The starting design is a 70-residue helical minibinder that lays its fourth helix along a helical face of its target, a hemerythrin-like domain-containing protein from Eubacteriales. Every structure and every change in binding described here comes from computation, and none has been checked by measurement.

Target sequence: MERNNEGAEPMINEMVRKHHQQIRRAIQELQEDVYQEQEVVNNQLWIALRIGTLTGILNVHLKYEDEQLYPYLLQHPREEVRAISKVFKKEMGDLSLIFESYKDKYLKKPDELVKNSSQFIIDTNSILYEISKRVEKEEHELFPLLD

Starting design: MSRRAREAERKVERLRREVRENPDEAPRRIYEFLRRPDAKADLEEFLEIAIDRGDPKGAAFANAVLSVAN

Predicted structure:
């Protein structure tokens, strides 16, 4: 009988959906700033602020997933849930490393952003797409298992 | 919570309020804050507090300011 954390599933679902809304909004705001090279060069401060904003939201979300969501799911009684959760946790770890490399390239070396603004736009759109895709997978593949 | 953490929280919340109330001056206010010798440590302390409390908006603000500190 599955009694462990039965009262936690509605709270976990609500919390993760709230984080997802904040992530989507932060992604949208950053996308609005990085659509062409001249805007990137002219708005470097605001772009760095937007990337930092997304980072902070993701840090809270990822900590919640590491400490609450995935410990629960990896010990779930159903093998299907454990298997999907293992894949999703690995994908989260891989995406986090990619995002850290992206920030190292463009925030720790500001001349790279100006010098390679077209590549910066490409890389930014790529990482934002991957984050959005992860949010969508969680909502369509993982969250139905929490009901 | 330590005295250091409470002081860091108060300083960063003041900056956050100033930026919210006058967005046009936000770059100037942020760079003035960052000239203080304790600024980075205060932001990192506040960020850790925000993450521990599950406060995405607070973490977002602290990380945004840290991202322009180089």

Along the binder's helix 4, Pro56 meets the target's Gln22, Ile57 and Val60. The binder's Ala59, Ala60 and Asn63 cover the stretch from target Gly52 to Ile57, while its Ala64 and Val68 lie against a hydrophobic patch made of target Leu45, Ala48 and Leu49. From helix 2, Pro27 and Tyr31 also reach target Leu45. From helix 3, Ile51 rests on target Asn59, Val60 and Lys63, and Asp52 forms a salt bridge with that lysine. Each step makes one or more swaps in the binder and is compared with the parent, the best design so far.

How does Asn63→Glu compare with the starting design in affinity? It is predicted to outperform it by a wide margin, and it becomes the parent. Glutamate keeps asparagine's packing on target Gly52, Thr55 and Gly56 and adds a hydrogen bond to target Asn59, although the binder's Ile51 loses touch with that residue. The longer side chain probably lies well across the glycines while bringing its carboxylate within reach of polar neighbours.

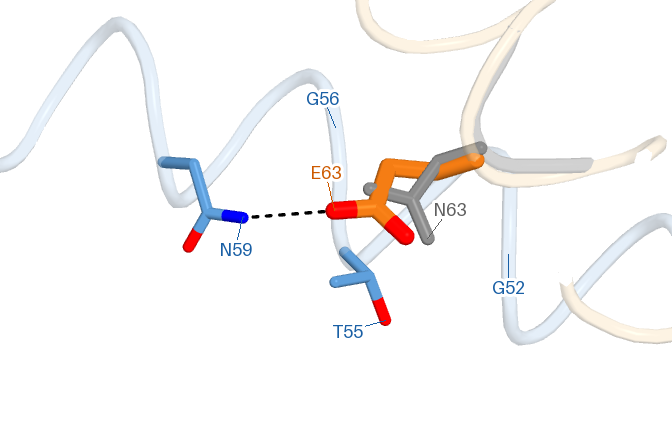
Asn63→Glu, with the old side chain in gray, the new one in orange, and target Gly52, Thr55, Gly56 and Asn59 in blue. In every panel, a dashed line is a polar contact in that particular model; the text goes by what most predictions agree on, which may be fewer bonds.

If the parent acquires Glu45→Ile, which way does binding move? Probably nowhere: the prediction stays flat, and the swap is dropped. Neither side chain has a lasting target contact from this spot on helix 3. The binder's Ile30 newly touches target Leu49, with no evident benefit.

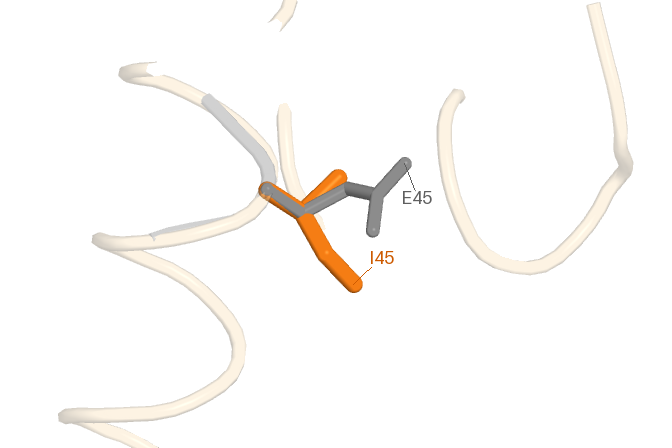
Glu45→Ile, with no target residue close enough to be drawn.

Before Arg14→Lys + Ser67→Ala goes on the order sheet, does it hurt binding? No, it is predicted to help, and both swaps are carried forward. Position 14, on helix 1, has no regular target contact either way. On helix 4, Ser67 rests on target Ala48, whereas alanine only grazes target Ala48, Gly52 and Leu107. Alanine favors helices and may suit these nonpolar surroundings, but the contacts do not explain the gain, and neither swap can claim it alone.

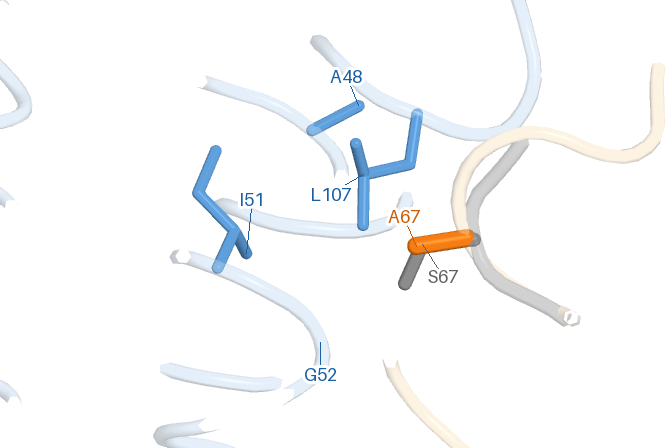
Ser67→Ala beside target Ala48, Ile51, Gly52 and Leu107.

Should you prioritize Ala26→Leu + Ala60→Val + Glu63→Arg + Asn70→Ser? No, predicted binding falls steeply, and the variant has no reliable modelled placement. In the parent, Ala26 and Asn70 only brush the target, while Ala60 sits on target Thr53 and Ile57. Valine could crowd that spot, and arginine reverses the charge of Glu63 near the target's Lys63. Either is a plausible cause.

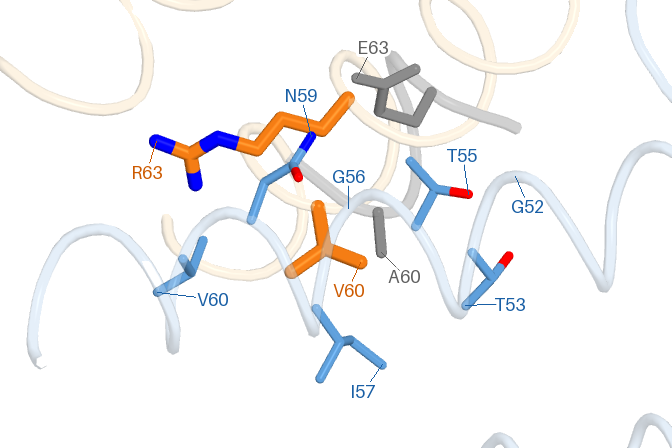
Glu63→Arg and Ala60→Val beside target Gly52, Thr53, Thr55, Gly56, Ile57 and Asn59.

How does Pro27→Ile + Leu47→Ala + Ile51→Val + Val68→Ile measure up to the parent? It comes out ahead in predicted affinity, and the whole set is kept. Ile27 holds target Leu45 but gives up Trp46, and position 47 stays clear of the target. Val51 touches target Asn59, Val60 and Lys63, where the parent's isoleucine meets only the lysine. Ile68 covers the same hydrophobic patch as valine and may fill it better, though the credit cannot be divided. The binder's Glu63 loses its hydrogen bond to target Asn59, so that bond appears dispensable.

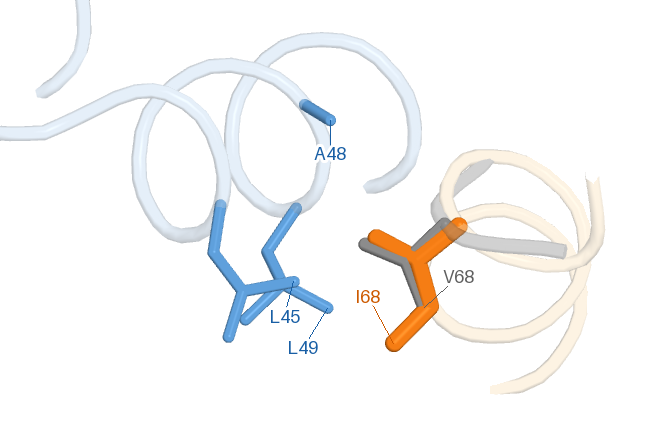
Val68→Ile against target Leu45, Ala48 and Leu49.

Suppose the parent takes on Pro56→Gln + Ala64→Val + Ala67→Gly + Ile68→Ala: where does binding go? Sharply downward, the prediction says, with no convincing docked arrangement. All these swaps lie on helix 4. Proline's ring leaves target Gln22 and Val60, valine adds bulk against target Leu49, glycine may loosen the helix, and alanine removes most of the side chain covering the hydrophobic patch. Any of them could contribute.

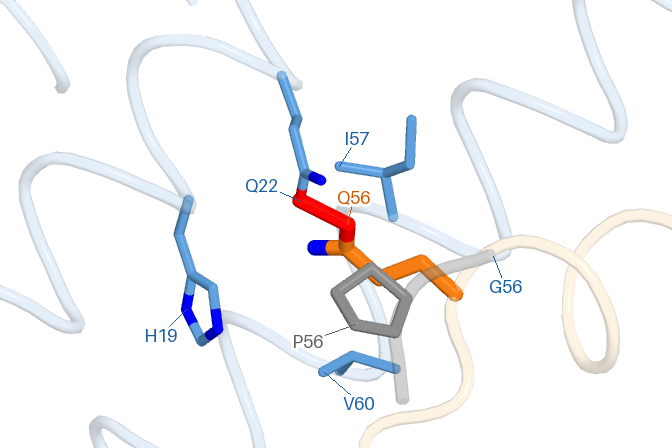
Pro56→Gln near target His19, Gln22, Gly56, Ile57 and Val60.

Would ordering Ala67→Gly + Ile68→Met cost any affinity? Yes, predicted binding suffers badly. Met68 holds only target Leu45, letting go of Ala48 and Leu49, and Gly67 just skims target Ala48. The binder's Asn70 settles on target Leu107 without making up the loss. Both new residues are more flexible, which may weaken this end of the helix.

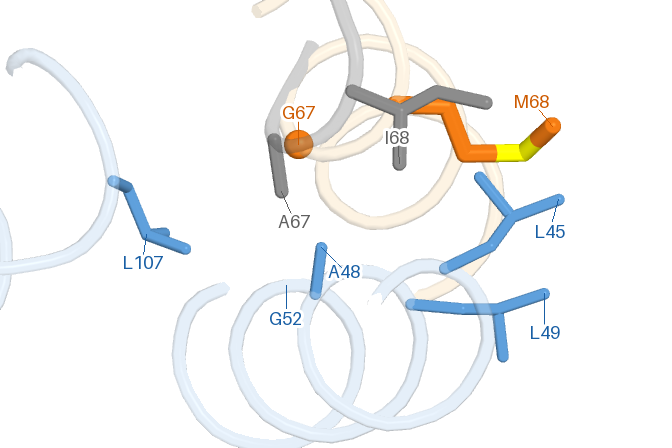
Ile68→Met and Ala67→Gly beside target Leu45, Ala48, Leu49, Gly52 and Leu107.

Does Glu63→Asp + Ala67→Gly deserve priority? No, computed binding drops heavily, and the binder's position becomes uncertain. Aspartate keeps the charge but has less length to lay across target Gly52, Thr55 and Gly56. Both new residues also favor helices less than the ones they replace, so the blame could lie with either.

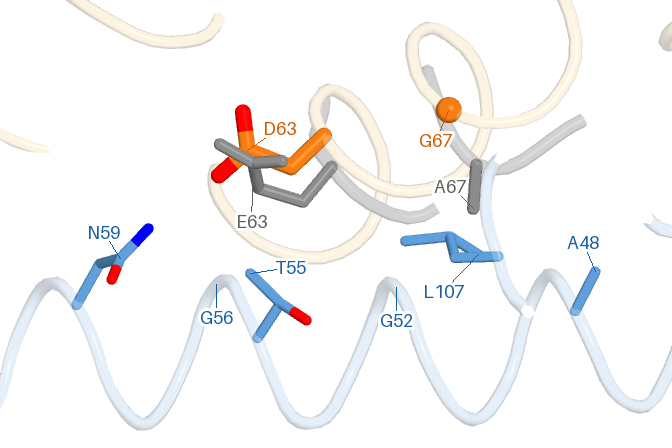
Glu63→Asp and Ala67→Gly near target Ala48, Gly52, Thr55, Gly56, Asn59 and Leu107.

Where does Ala64→Ser stand against the parent? It matches it closely in predicted affinity and is not adopted. Serine keeps the contact with target Leu49 and adds one with target Gly52. The site seems to accept a small hydroxyl group without rewarding it.

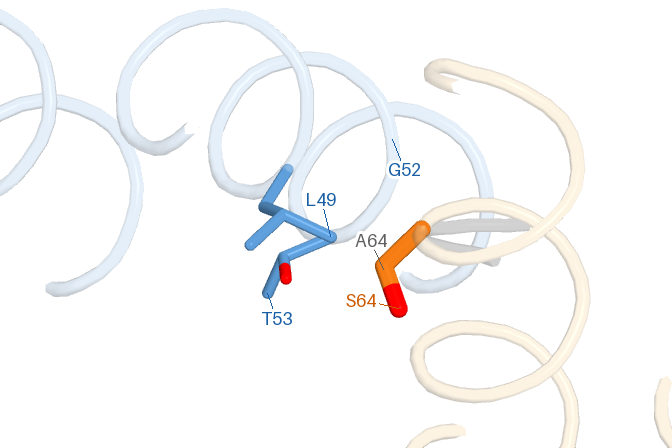
Ala64→Ser beside target Leu49, Gly52 and Thr53.

Give the parent Ala59→Val, and which way does binding shift? Far downward, by prediction, and no dependable complex emerges. Ala59 sits directly on target Gly56, where the absence of a side chain lets the helices approach closely. A branched valine probably props them apart. Since this swap comes alone, the loss belongs to it.

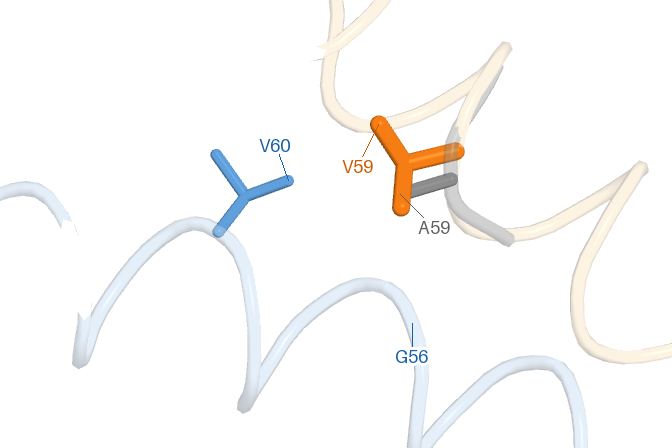
Ala59→Val facing target Gly56 and Val60.

Is there any harm in ordering Ile30→Met + Pro56→Ala + Glu63→Asn + Ile68→Val? Yes, binding is expected to weaken. Met30 gains target Leu49 and Ala67 settles on target Leu107, but Ala56 loses target Gln22 and Val68 retains only target Leu49. Asn63 covers the same residues as glutamate, without the charge. Thinner packing at both ends of helix 4 and the reversal of the first step may all count.

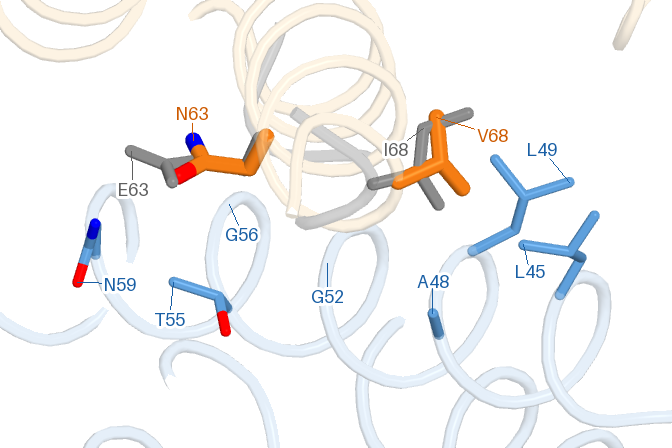
Glu63→Asn and Ile68→Val beside target Leu45, Ala48, Leu49, Gly52, Thr55, Gly56 and Asn59.

Should Glu63→Leu + Ile68→Lys move up your list? No, predicted affinity plunges, leaving no trustworthy docking. Leucine removes the carboxylate beside target Thr55, while lysine brings a charge to the hydrophobic patch around target Leu45. Each looks like a chemical mismatch, though their effects cannot be separated.

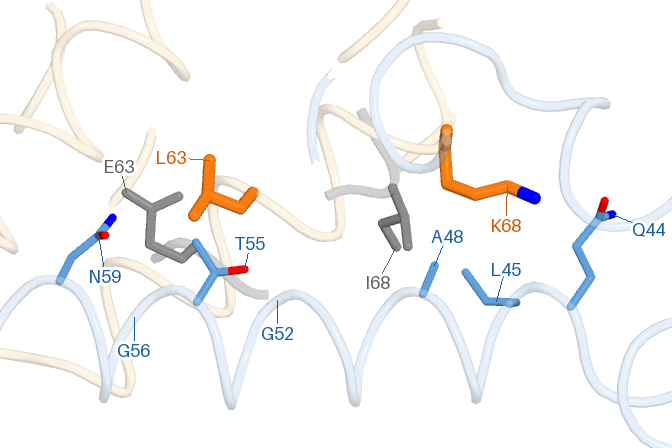
Glu63→Leu and Ile68→Lys near target Gln44, Leu45, Ala48, Gly52, Thr55, Gly56 and Asn59.

How does Asp52→Gly + Glu63→Asp fare beside the parent? It falls far short in the prediction, with no settled position on the target. Glycine removes the salt bridge to target Lys63, and aspartate again shortens the side chain over the target's glycines. Both variants with Asp63 do poorly, but each carries a second swap that could be responsible.

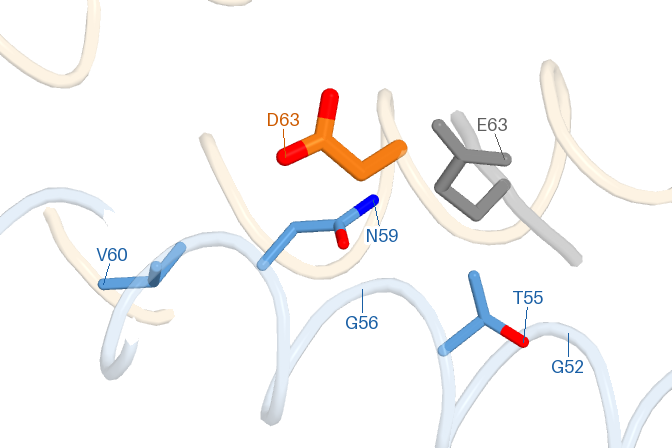
Glu63→Asp beside target Gly52, Thr55, Gly56, Asn59 and Val60.

What happens to binding if the parent receives Ile27→Pro + Ile30→Met + Tyr31→Leu + Ala39→Gly? Most likely nothing: it is computed to stay level, and the parent stands. Pro27 regains target Trp46, Met30 reaches target Leu49, Leu31 brushes target Leu45 as tyrosine does, and position 39 stays off the interface. Helix 2 seems tolerant, unless gains and losses cancel.

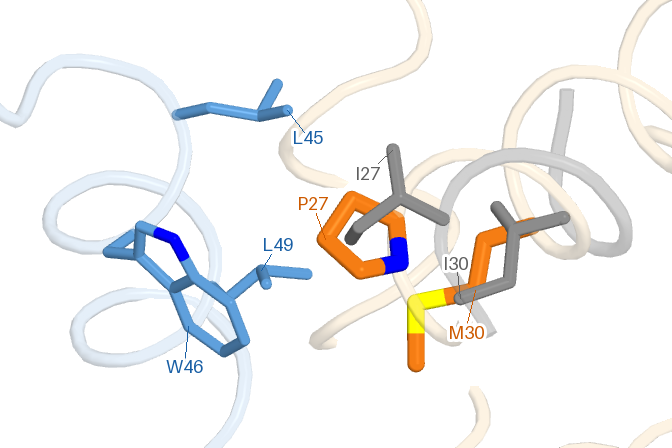
Ile27→Pro and Ile30→Met near target Leu45, Trp46 and Leu49.

Before you order Val51→Ala + Pro56→Glu + Ala60→Glu + Glu63→Arg, is binding at risk? Yes, it is predicted to suffer severely, and the complex cannot be modelled with confidence. Alanine offers less to target Asn59, Val60 and Lys63. The new glutamates put charges where proline and alanine fit against target Val60 and Thr53, and arginine again reverses the charge at the binder's position 63. No single culprit can be picked out.

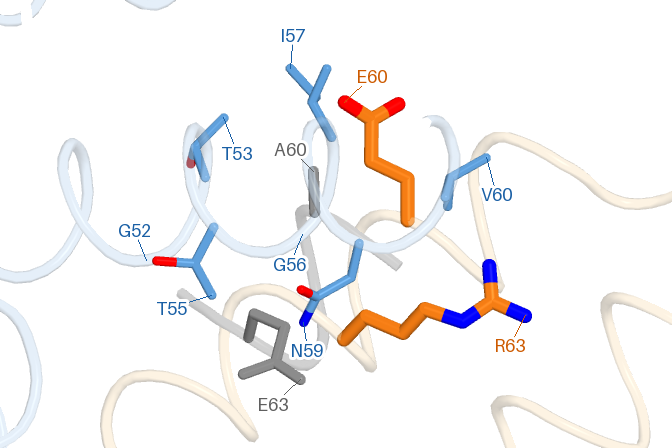
Glu63→Arg and Ala60→Glu beside target Gly52, Thr53, Gly56, Ile57, Asn59 and Val60.

Is Ala60→Met + Glu63→Lys + Ala64→Asp + Ala67→Gly one to make first? No, expected binding falls a long way, and no clear placement survives. Methionine adds bulk at target Thr53, lysine turns an acidic position basic, aspartate sets a charge against target Leu49, and glycine may destabilize the helix. Together they probably spoil the close fit of helix 4.

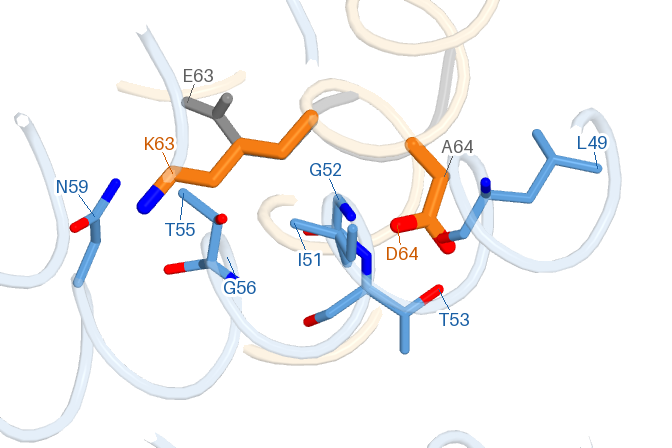
Ala64→Asp and Glu63→Lys, laid onto the parent's pose, near target Leu49, Gly52, Thr53, Thr55, Gly56 and Asn59.

How does the affinity of Pro56→Trp + Ile68→Met compare with the parent's? It is predicted to fall short. Tryptophan keeps proline's contacts with target Gln22 and Val60, so there appears to be room for a large ring. Met68 again holds only target Leu45, which makes it the more visible suspect.

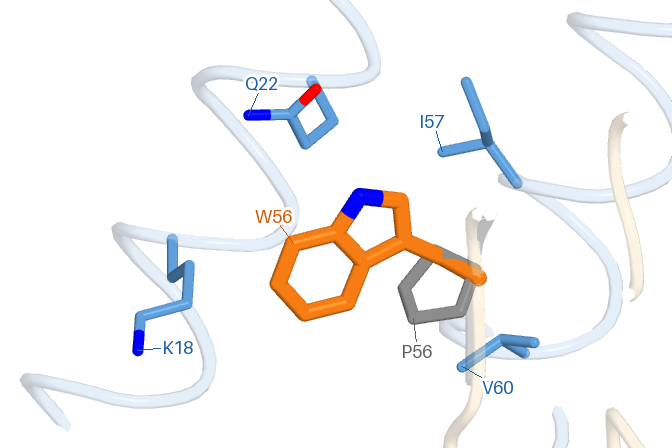
Pro56→Trp beside target Lys18, Gln22, Ile57 and Val60.

With Ile68→Met as the parent's only change, which way does binding go? Downward, according to the prediction. Methionine touches target Leu45 and Leu49 but misses Ala48, suggesting that compact, branched isoleucine fits the patch better. This swap could account for the loss seen alongside Trp56. The loss alongside Gly67 is larger, which implies that the glycine does harm of its own.

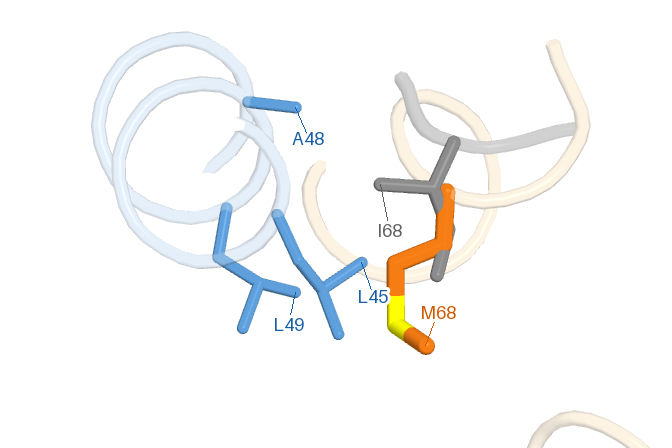
Ile68→Met against target Leu45, Ala48 and Leu49.

Would Ala50→Pro + Pro56→Tyr + Ala59→Val + Ala60→Glu hurt binding if you ordered it? Yes, greatly, in the prediction, and the binder finds no credible resting place. Val59 over target Gly56 is enough by itself to cause such a loss. Proline may also distort helix 3, and glutamate may crowd target Thr53, while the effect of tyrosine near target Gln22 cannot be read.

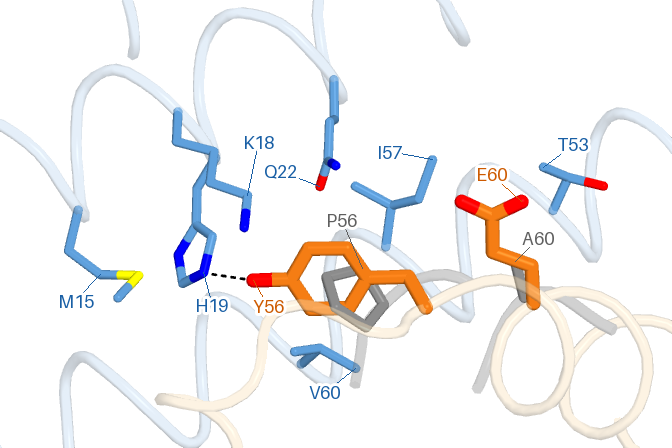
Pro56→Tyr and Ala60→Glu near target His19, Gln22, Thr53, Ile57 and Val60.

The best design overall carries Arg14→Lys + Pro27→Ile + Leu47→Ala + Ile51→Val + Asn63→Glu + Ser67→Ala + Val68→Ile. It is predicted to bind far better than the start, through a confidently modelled interface.

Final design: MSRRAREAERKVEKLRREVRENPDEAIRRIYEFLRRPDAKADLEEFAEIAVDRGDPKGAAFAEAVLAIAN

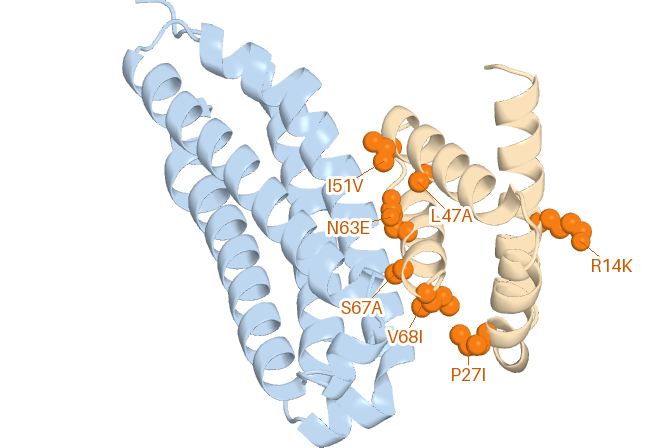
The whole final complex, with the target pale blue, the binder pale orange and the side chains that differ from the start as orange spheres.

For this target, the predictions favor a helix that lies close against target Gly52 and Gly56. On the binder, that means alanine at 59, probably alanine at 60, alanine or serine at 64, and alanine at 67. Glutamate at 63 gives the clearest single gain. Isoleucine at 68 suits the patch of target Leu45, Ala48 and Leu49, while proline at 56 covers target Gln22 and Val60. Val51 and Asp52 support the interface around target Lys63, and helix 2 appears to allow more variety.

The predictions argue most directly against valine at binder position 59 and methionine at 68, and by comparison against glycine at 67. Larger residues at 60, replacements for Glu63, charges facing the hydrophobic patch and loss of the Asp52 salt bridge also look unfavorable, although those changes are only seen in combination with others.